Target: ribonuclease VapC, with sequence MVVDTSAVLAVLLGAPPAAALVEQLHAAVQPAVAAPTRTEILLVALVKLGEVGRNRAEQFLEQQVILTIPWDQALADAAADAFQRFGRGRHPAGLNFGDCFSYALARHFRVPLLFVGDDFSRTDLPSLR

Starting antibody Fv (each chain numbered sequentially; H: marks heavy-chain residues, L: light-chain residues, and no prefix target residues): VH: EVQLVQSGAEVKKPGESLRISCKGSGYTFTDLTIEWVRQMPGKGLEWMGDINPKTGIATYSPSFQGHVTISADKSISTAYLQWSSLKASDTAMYYCARPLNPYTSALGYWGQGTLVTVSS VL: DIVMTQTPLSLPVTPGEPASISCKSSQSILYAVMRALLNTWYLQKPGQSPQLLIYWVSKRASGVPDRFSGSGSGTDFTLKISRVEAEDVGVYYCQNVPDGRLTFGQGTKLEIK

Structure prediction before any mutation:
Amino acid sequence: MVVDTSAVLAVLLGAPPAAALVEQLHAAVQPAVAAPTRTEILLVALVKLGEVGRNRAEQFLEQQVILTIPWDQALADAAADAFQRFGRGRHPAGLNFGDCFSYALARHFRVPLLFVGDDFSRTDLPSLR
Amino acid sequence: EVQLVQSGAEVKKPGESLRISCKGSGYTFTDLTIEWVRQMPGKGLEWMGDINPKTGIATYSPSFQGHVTISADKSISTAYLQWSSLKASDTAMYYCARPLNPYTSALGYWGQGTLVTVSS
Amino acid sequence: DIVMTQTPLSLPVTPGEPASISCKSSQSILYAVMRALLNTWYLQKPGQSPQLLIYWVSKRASGVPDRFSGSGSGTDFTLKISRVEAEDVGVYYCQNVPDGRLTFGQGTKLEIK
């Protein structure tokens, strides 16, 4: 299972879907994030909640045993192709820069994607629900 | 019970068009991808491409890009594999398949196969 | 391109004896954890569609006898049959997902001697 920034932040901020997201995360065999997605999670947590928020994000990733996937050229190119196909201003899915890493990882390994919102549901990725 | 039922065997000539079908039942058709796999006579399995039936978006193996079209009609729970112009080298068994569940790409359910014979 | 290489391609076996099939990916070790989770084995019996045997490296599909076991890590995977039975005849395929494509090995034809 690939975990998008939107899902992690929803849990950290206690947003309405948080309990359901944690339940789905616990059902996963091996939750994972792209290395760039880990950076985005930590930066957004820092900006929104300060150093305490960043520390909570790091603790969450560790406690949930979320694997960080290294980002090579093949995955970088896959993320660029994701924007070309589904990017904001190009397709109704409207993926932003950060979304493309989560999409590419899920597509590359054919694993489900955990997210909040509608963007990924308009791509070629199957939904968990 | 989950089933994938494919259309019957086809005998065609080079240059003719063909569309074969794969009807899914026993599950929510739009929840999982449909995969197409070719097996040439006496050969192994070859992935051709897939489709998300919910969005209609297909992905192709580079070997089949531009030669075949994968589509779906979710209103009748059916996926299609289509050629606009068949070649003799398209003679093969064609399988549709879907993942066992949403958490794996392992193909748990397979159609019975459609034999396509293309000869002059 | 990335290939899955199976050995042997032909495997004659005496009933009751063990059998072992190797599958190797041509990809680097970089994503070993993810690739191990994606390793899959199928059996195609004569005249039949392929059937799922093993997924997630070592998990048996429903109805698969416990004489079938999968193992491996990184780029090297193995299917073992502890005691071959006549009904195990057919072609065995490994599969992985190297780059979003489903990639099959060449197949191993298991036959009774």

All structures and binding outcomes here are computed predictions, not measurements.

## Trial 1

Problem: Does L:A36F make this binder stickier to the target?

Solution: No, it is predicted to be about equally sticky, so the starting design remains the current lead. Neither alanine nor phenylalanine makes a lasting target contact from this CDR-L1 position.

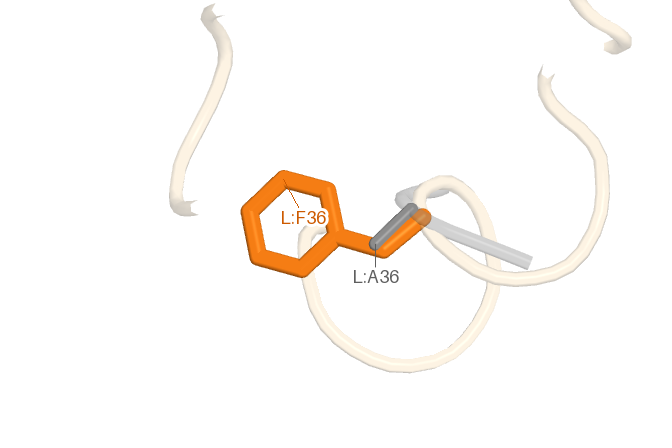
L:A36F is shown with no target residue near enough to draw; close-ups colour the old side chain gray, the new one orange and target residues blue. Here and below, any dashes link polar atoms that lie close in one sampled model; the description keeps to bonds found in a majority of the models.

## Trial 2

Problem: I'm thinking about L:P98G. Is it worth it?

Solution: Probably, yes. A gain in binding is predicted, and this becomes the current lead. In CDR-L3, the backbone of L:Pro98 hydrogen-bonds to His108, whereas glycine only grazes it. The contacts don't explain the gain; glycine may let the loop settle more comfortably.

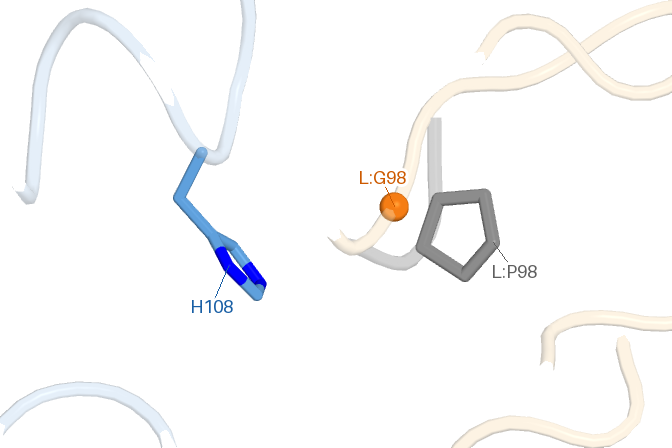
L:P98G is shown beside target His108.

## Trial 3

Problem: I need a binder at least as good as the current lead. Does the variant with H:Y103M, L:Y31I and L:R101Q clear that bar?

Solution: No, it is predicted to fall short. In CDR-L1, L:Tyr31 lies against Ile69, Pro70, Asp72, Leu75 and Phe109 and hydrogen-bonds to Asp72; isoleucine merely brushes Ile69 and Pro70. In CDR-H3, H:Met103 keeps the Met1 contact but trades Leu128 for Pro112, while L:101 in CDR-L3 hardly reaches Arg110 either way. Losing L:Tyr31 is a plausible cause, but no mutation is isolated.

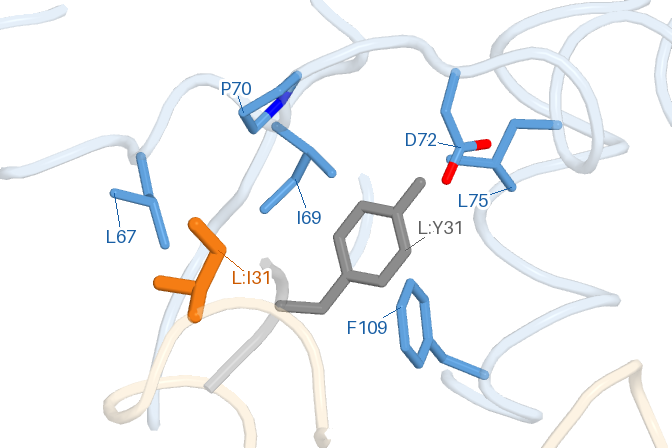
L:Y31I is shown with target Leu67, Ile69, Pro70, Asp72, Leu75 and Phe109.

## Trial 4

Problem: If you tried L:V33G, L:A36F and L:D99R together, what would you anticipate for binding?

Solution: An improvement is predicted, and all three enter the current lead. In CDR-L1, L:Gly33 gives up valine's packing against Leu67, and L:Phe36 now rests on Val29 and Gln30. In CDR-L3, L:Arg99 replaces aspartate's packing against His108 with a backbone hydrogen bond. Glycine might help the phenylalanine reach the target, but the credit cannot be divided.

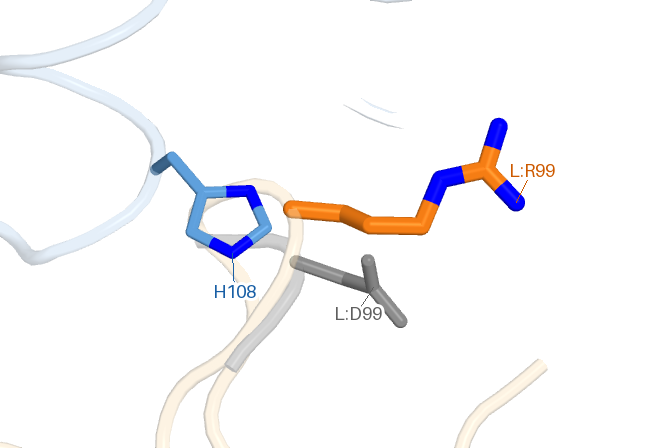
L:D99R is shown beside target His108.

## Trial 5

Problem: Tell me plainly, does L:R99H help or harm binding?

Solution: It harms predicted binding, so arginine stays. Histidine sits against His108 in place of the backbone hydrogen bond, a small change that does not clearly explain the decline.

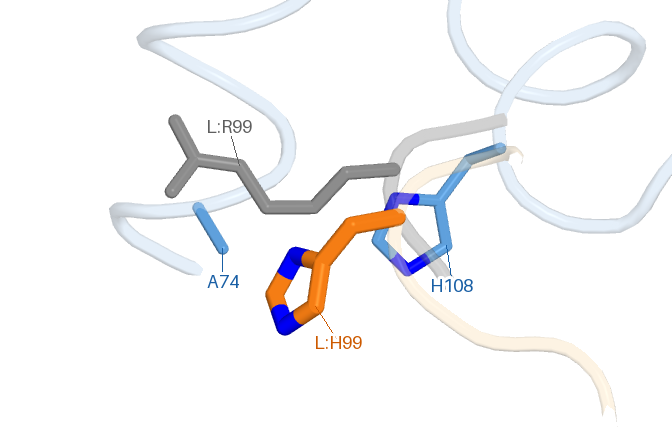
L:R99H is shown with target Ala74 and His108.

## Trial 6

Problem: Does L:L37G make the binder stickier?

Solution: No, it is modelled as less sticky. In the current lead, L:Leu37 of CDR-L1 nestles against Phe109 and Val111, while glycine holds no stable contact. L:Phe36 shifts from Val29 to Phe109, apparently without making up for the lost hydrophobic packing.

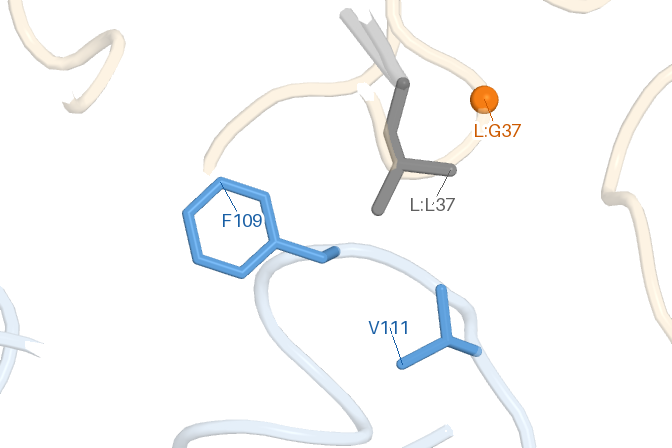
L:L37G is shown with target Phe109 and Val111.

## Trial 7

Problem: I'm considering L:L30A. Is it worthwhile?

Solution: Not for binding; no change is expected, and leucine stays. L:Leu30 in CDR-L1 only skims Pro70 and Asp72, so alanine probably forfeits little by losing touch with them.

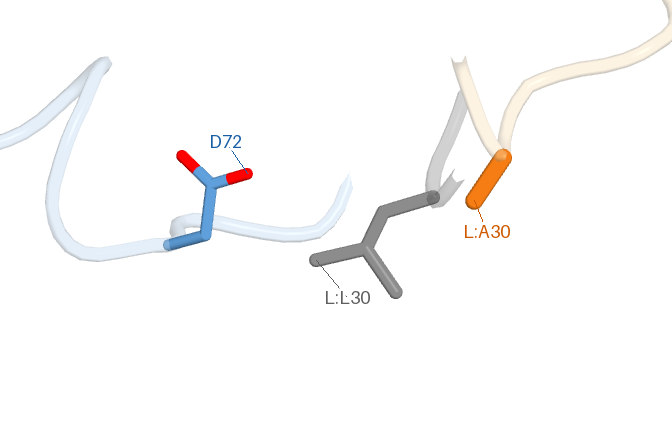
L:L30A is shown near target Asp72.

## Trial 8

Problem: I need to at least match the current lead. Does H:E35W manage that?

Solution: Yes, it is predicted to match it, though it is not adopted. H:Glu35 in CDR-H1 forms a salt bridge with Arg110, and tryptophan packs against that arginine instead. Aromatic rings pair well with arginine, which may offset the lost charge pair.

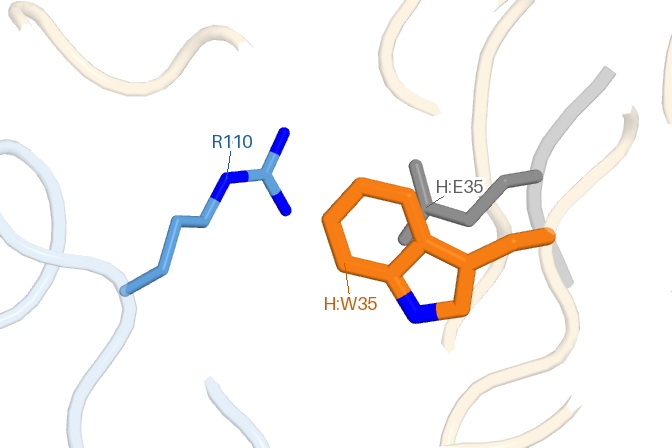
H:E35W is shown beside target Arg110.

## Trial 9

Problem: If you tried L:M34W, what outcome would you anticipate?

Solution: Essentially no change in predicted binding, so methionine stays. L:Met34 in CDR-L1 contacts Ala32, Leu67, Ile69 and Phe109. Tryptophan loses Leu67, adds Val2, Gln30, Leu105 and Val111, and hydrogen-bonds to the Gln30 backbone. The contacts don't reveal why this wider reach brings no gain.

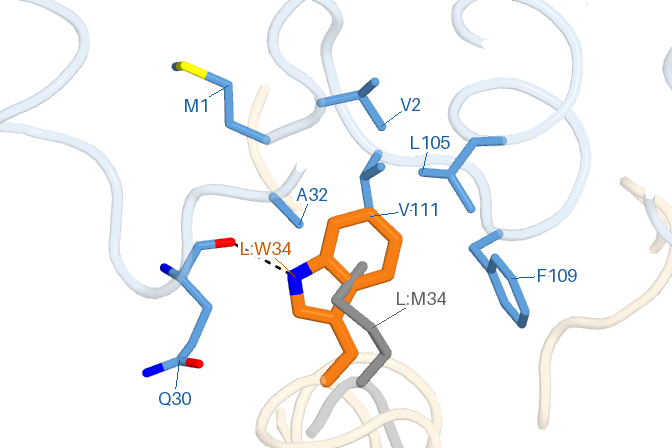
L:M34W is shown with target Met1, Val2, Gln30, Ala32, Leu105, Phe109 and Val111.

## Trial 10

Problem: In plain terms, does H:S105T help or harm binding?

Solution: It harms predicted binding greatly. Both serine and threonine lie against Arg110 from CDR-H3. Elsewhere, the L:Gly100 backbone loses its hydrogen bond to Arg107, but that also happens harmlessly in trial 9. The contacts leave the drop unexplained; perhaps there is no room for threonine's extra methyl group.

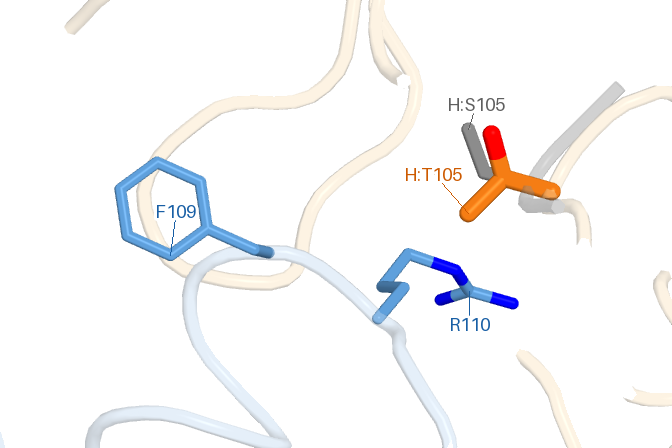
H:S105T is shown with target Phe109 and Arg110.

## Trial 11

Problem: Is the binder stickier with H:Y103R?

Solution: No, it is computed to be about equally sticky, and tyrosine stays. H:Tyr103 rests on Pro112 and Leu128, whereas arginine only brushes Met1, Gln24, Ala27, Ala28 and Pro112. This suggests that the tyrosine's packing is dispensable.

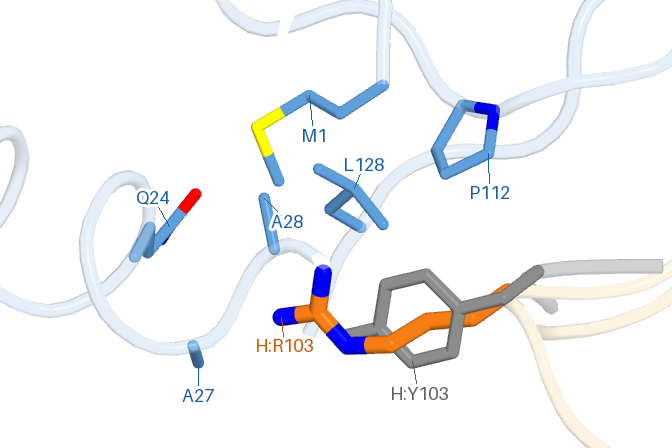
H:Y103R is shown with target Met1, Gln24, Ala27, Ala28, Pro112 and Leu128.

## Trial 12

Problem: I'm thinking about L:Y31W. Is it worth it?

Solution: Probably not; binding is predicted to fall. Tryptophan keeps tyrosine's contacts with Ile69, Leu75 and Phe109 and adds Pro70, but loses both the packing and the hydrogen bond with Asp72. Isoleucine in trial 3 loses these too, suggesting that this site suits a ring tipped with a hydroxyl.

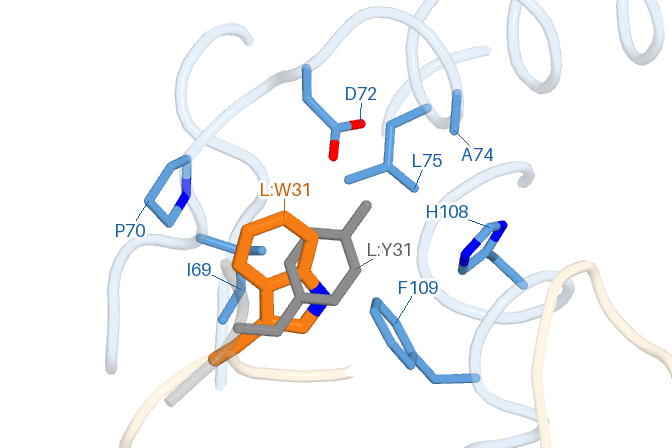
L:Y31W is shown with target Ile69, Pro70, Asp72, Ala74, Leu75, His108 and Phe109.

## Trial 13

Problem: I need a binder no worse than the current lead. Does H:S105Y clear that bar?

Solution: No, it is predicted to fall far short. Tyrosine keeps serine's contact with Arg110 and adds Val111, so the contacts don't account for the drop. With threonine also faring badly, the likely reading is that this position needs a very small side chain.

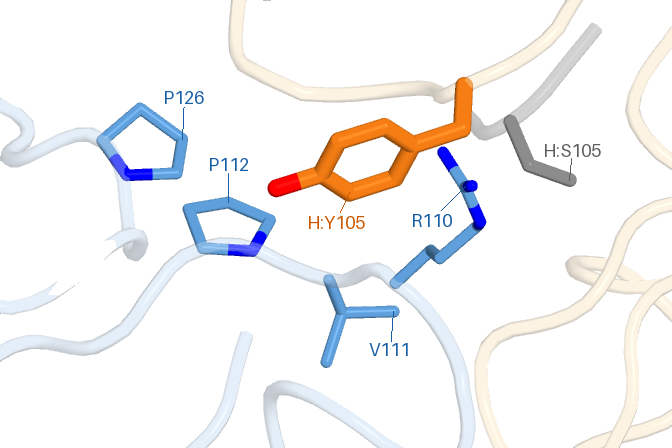
H:S105Y is shown with target Arg110, Val111, Pro112 and Pro126.

## Trial 14

Problem: What would you anticipate for binding with L:R99S?

Solution: Essentially no change is predicted, and arginine stays. Serine scarcely reaches His108 and lacks the backbone hydrogen bond to it, so neither that bond nor the positive charge appears essential.

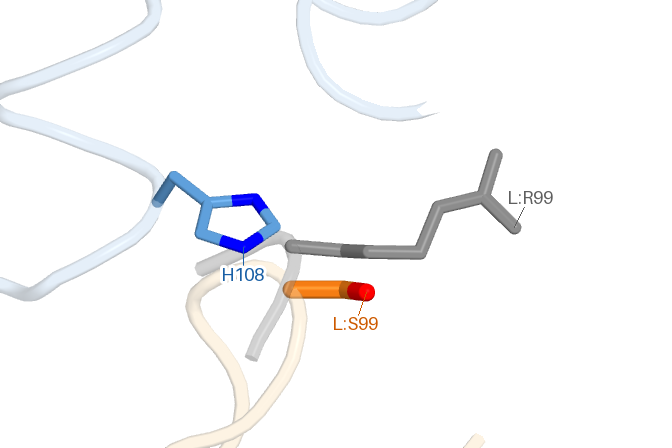
L:R99S is shown beside target His108.

## Trial 15

Problem: Tell me plainly, does H:T55S help or harm binding?

Solution: It helps predicted binding and joins the current lead. In CDR-H2, serine keeps threonine's hydrogen bond to the Thr123 backbone and also settles against Arg122. Shedding the methyl may allow a closer fit, although threonine reaches Arg122 in several other variants, so that contact alone is an incomplete explanation.

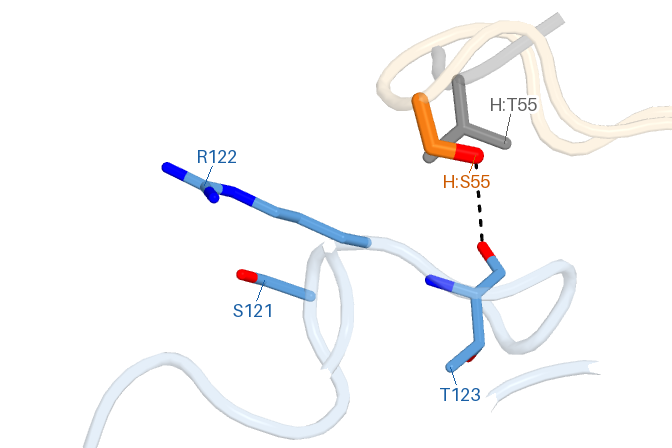
H:T55S is shown with target Ser121, Arg122 and Thr123.

## Trial 16

Problem: Does H:P102F make the binder stickier?

Solution: Yes, it is predicted to be stickier and becomes the current lead. H:Pro102 in CDR-H3 contacts only Leu128, while phenylalanine spreads across Pro112, Pro126, Ser127 and Leu128. Elsewhere, H:Asp31 now meets Leu128, and H:Lys54 hydrogen-bonds to the Ser127 backbone. The ring probably helps by covering a largely nonpolar patch that proline cannot span.

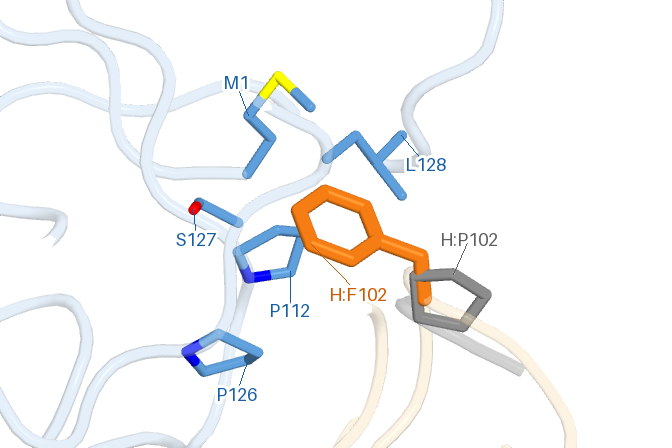
H:P102F is shown with target Met1, Pro112, Pro126, Ser127 and Leu128.

## Trial 17

Problem: I'm considering L:R99N. Is it worth making?

Solution: Not for binding; no change is expected, and arginine stays. Both residues lean against His108 here, again suggesting that the charge matters little.

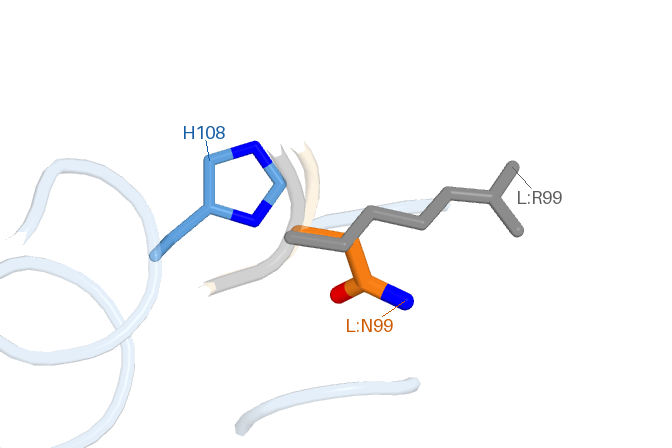
L:R99N is shown beside target His108.

## The resulting design

The best design overall comes from trial 16 and carries H:T55S, H:P102F, L:V33G, L:A36F, L:P98G and L:D99R. It is predicted to bind far better than the start, and its interface is modelled with confidence.

Its sequence: VH: EVQLVQSGAEVKKPGESLRISCKGSGYTFTDLTIEWVRQMPGKGLEWMGDINPKSGIATYSPSFQGHVTISADKSISTAYLQWSSLKASDTAMYYCARPLNFYTSALGYWGQGTLVTVSS VL: DIVMTQTPLSLPVTPGEPASISCKSSQSILYAGMRFLLNTWYLQKPGQSPQLLIYWVSKRASGVPDRFSGSGSGTDFTLKISRVEAEDVGVYYCQNVGRGRLTFGQGTKLEIK

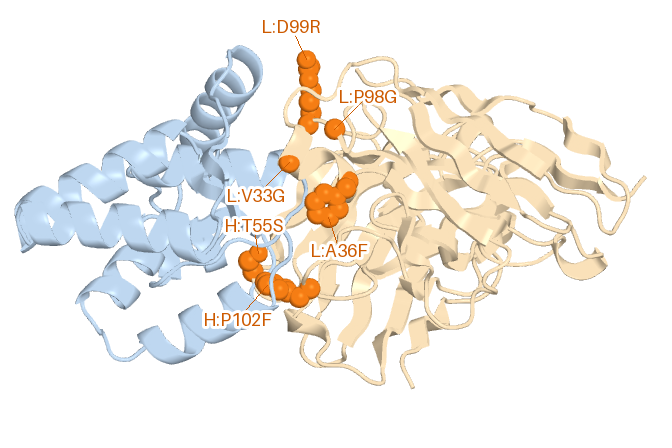
The whole final complex is shown with the target pale blue, the binder pale orange and side chains that differ from the start as orange spheres.

## What this target wants

The predictions favor a binder that surrounds Arg107 and Arg110. H:Asp50 forms salt bridges with both, and the L:Gly100 backbone hydrogen-bonds to both. Arg110 also accepts either glutamate or tryptophan at H:35, with a small serine alongside at H:105. Along Arg122 to Leu125, CDR-H2 supplies hydrogen bonds from H:Asn52, H:Thr59 and H:55, where serine is preferred to threonine.

On the nonpolar patches, the predictions favor aromatic and hydrophobic side chains. Phenylalanine at H:102 covers Pro112, Pro126 and Leu128. Tyrosine at L:31 covers Ile69, Leu75 and Phe109 while bonding to Asp72, supported by methionine or tryptophan at L:34. Glycine is favored over proline at L:98, whereas L:Gly33, L:Phe36 and L:Arg99 show a benefit only as a group.

The predictions argue most strongly against enlarging H:Ser105, and also against replacing L:Tyr31, cutting L:Leu37 back to glycine or placing histidine at the otherwise tolerant L:99. Extra contacts alone do not ensure better predicted binding.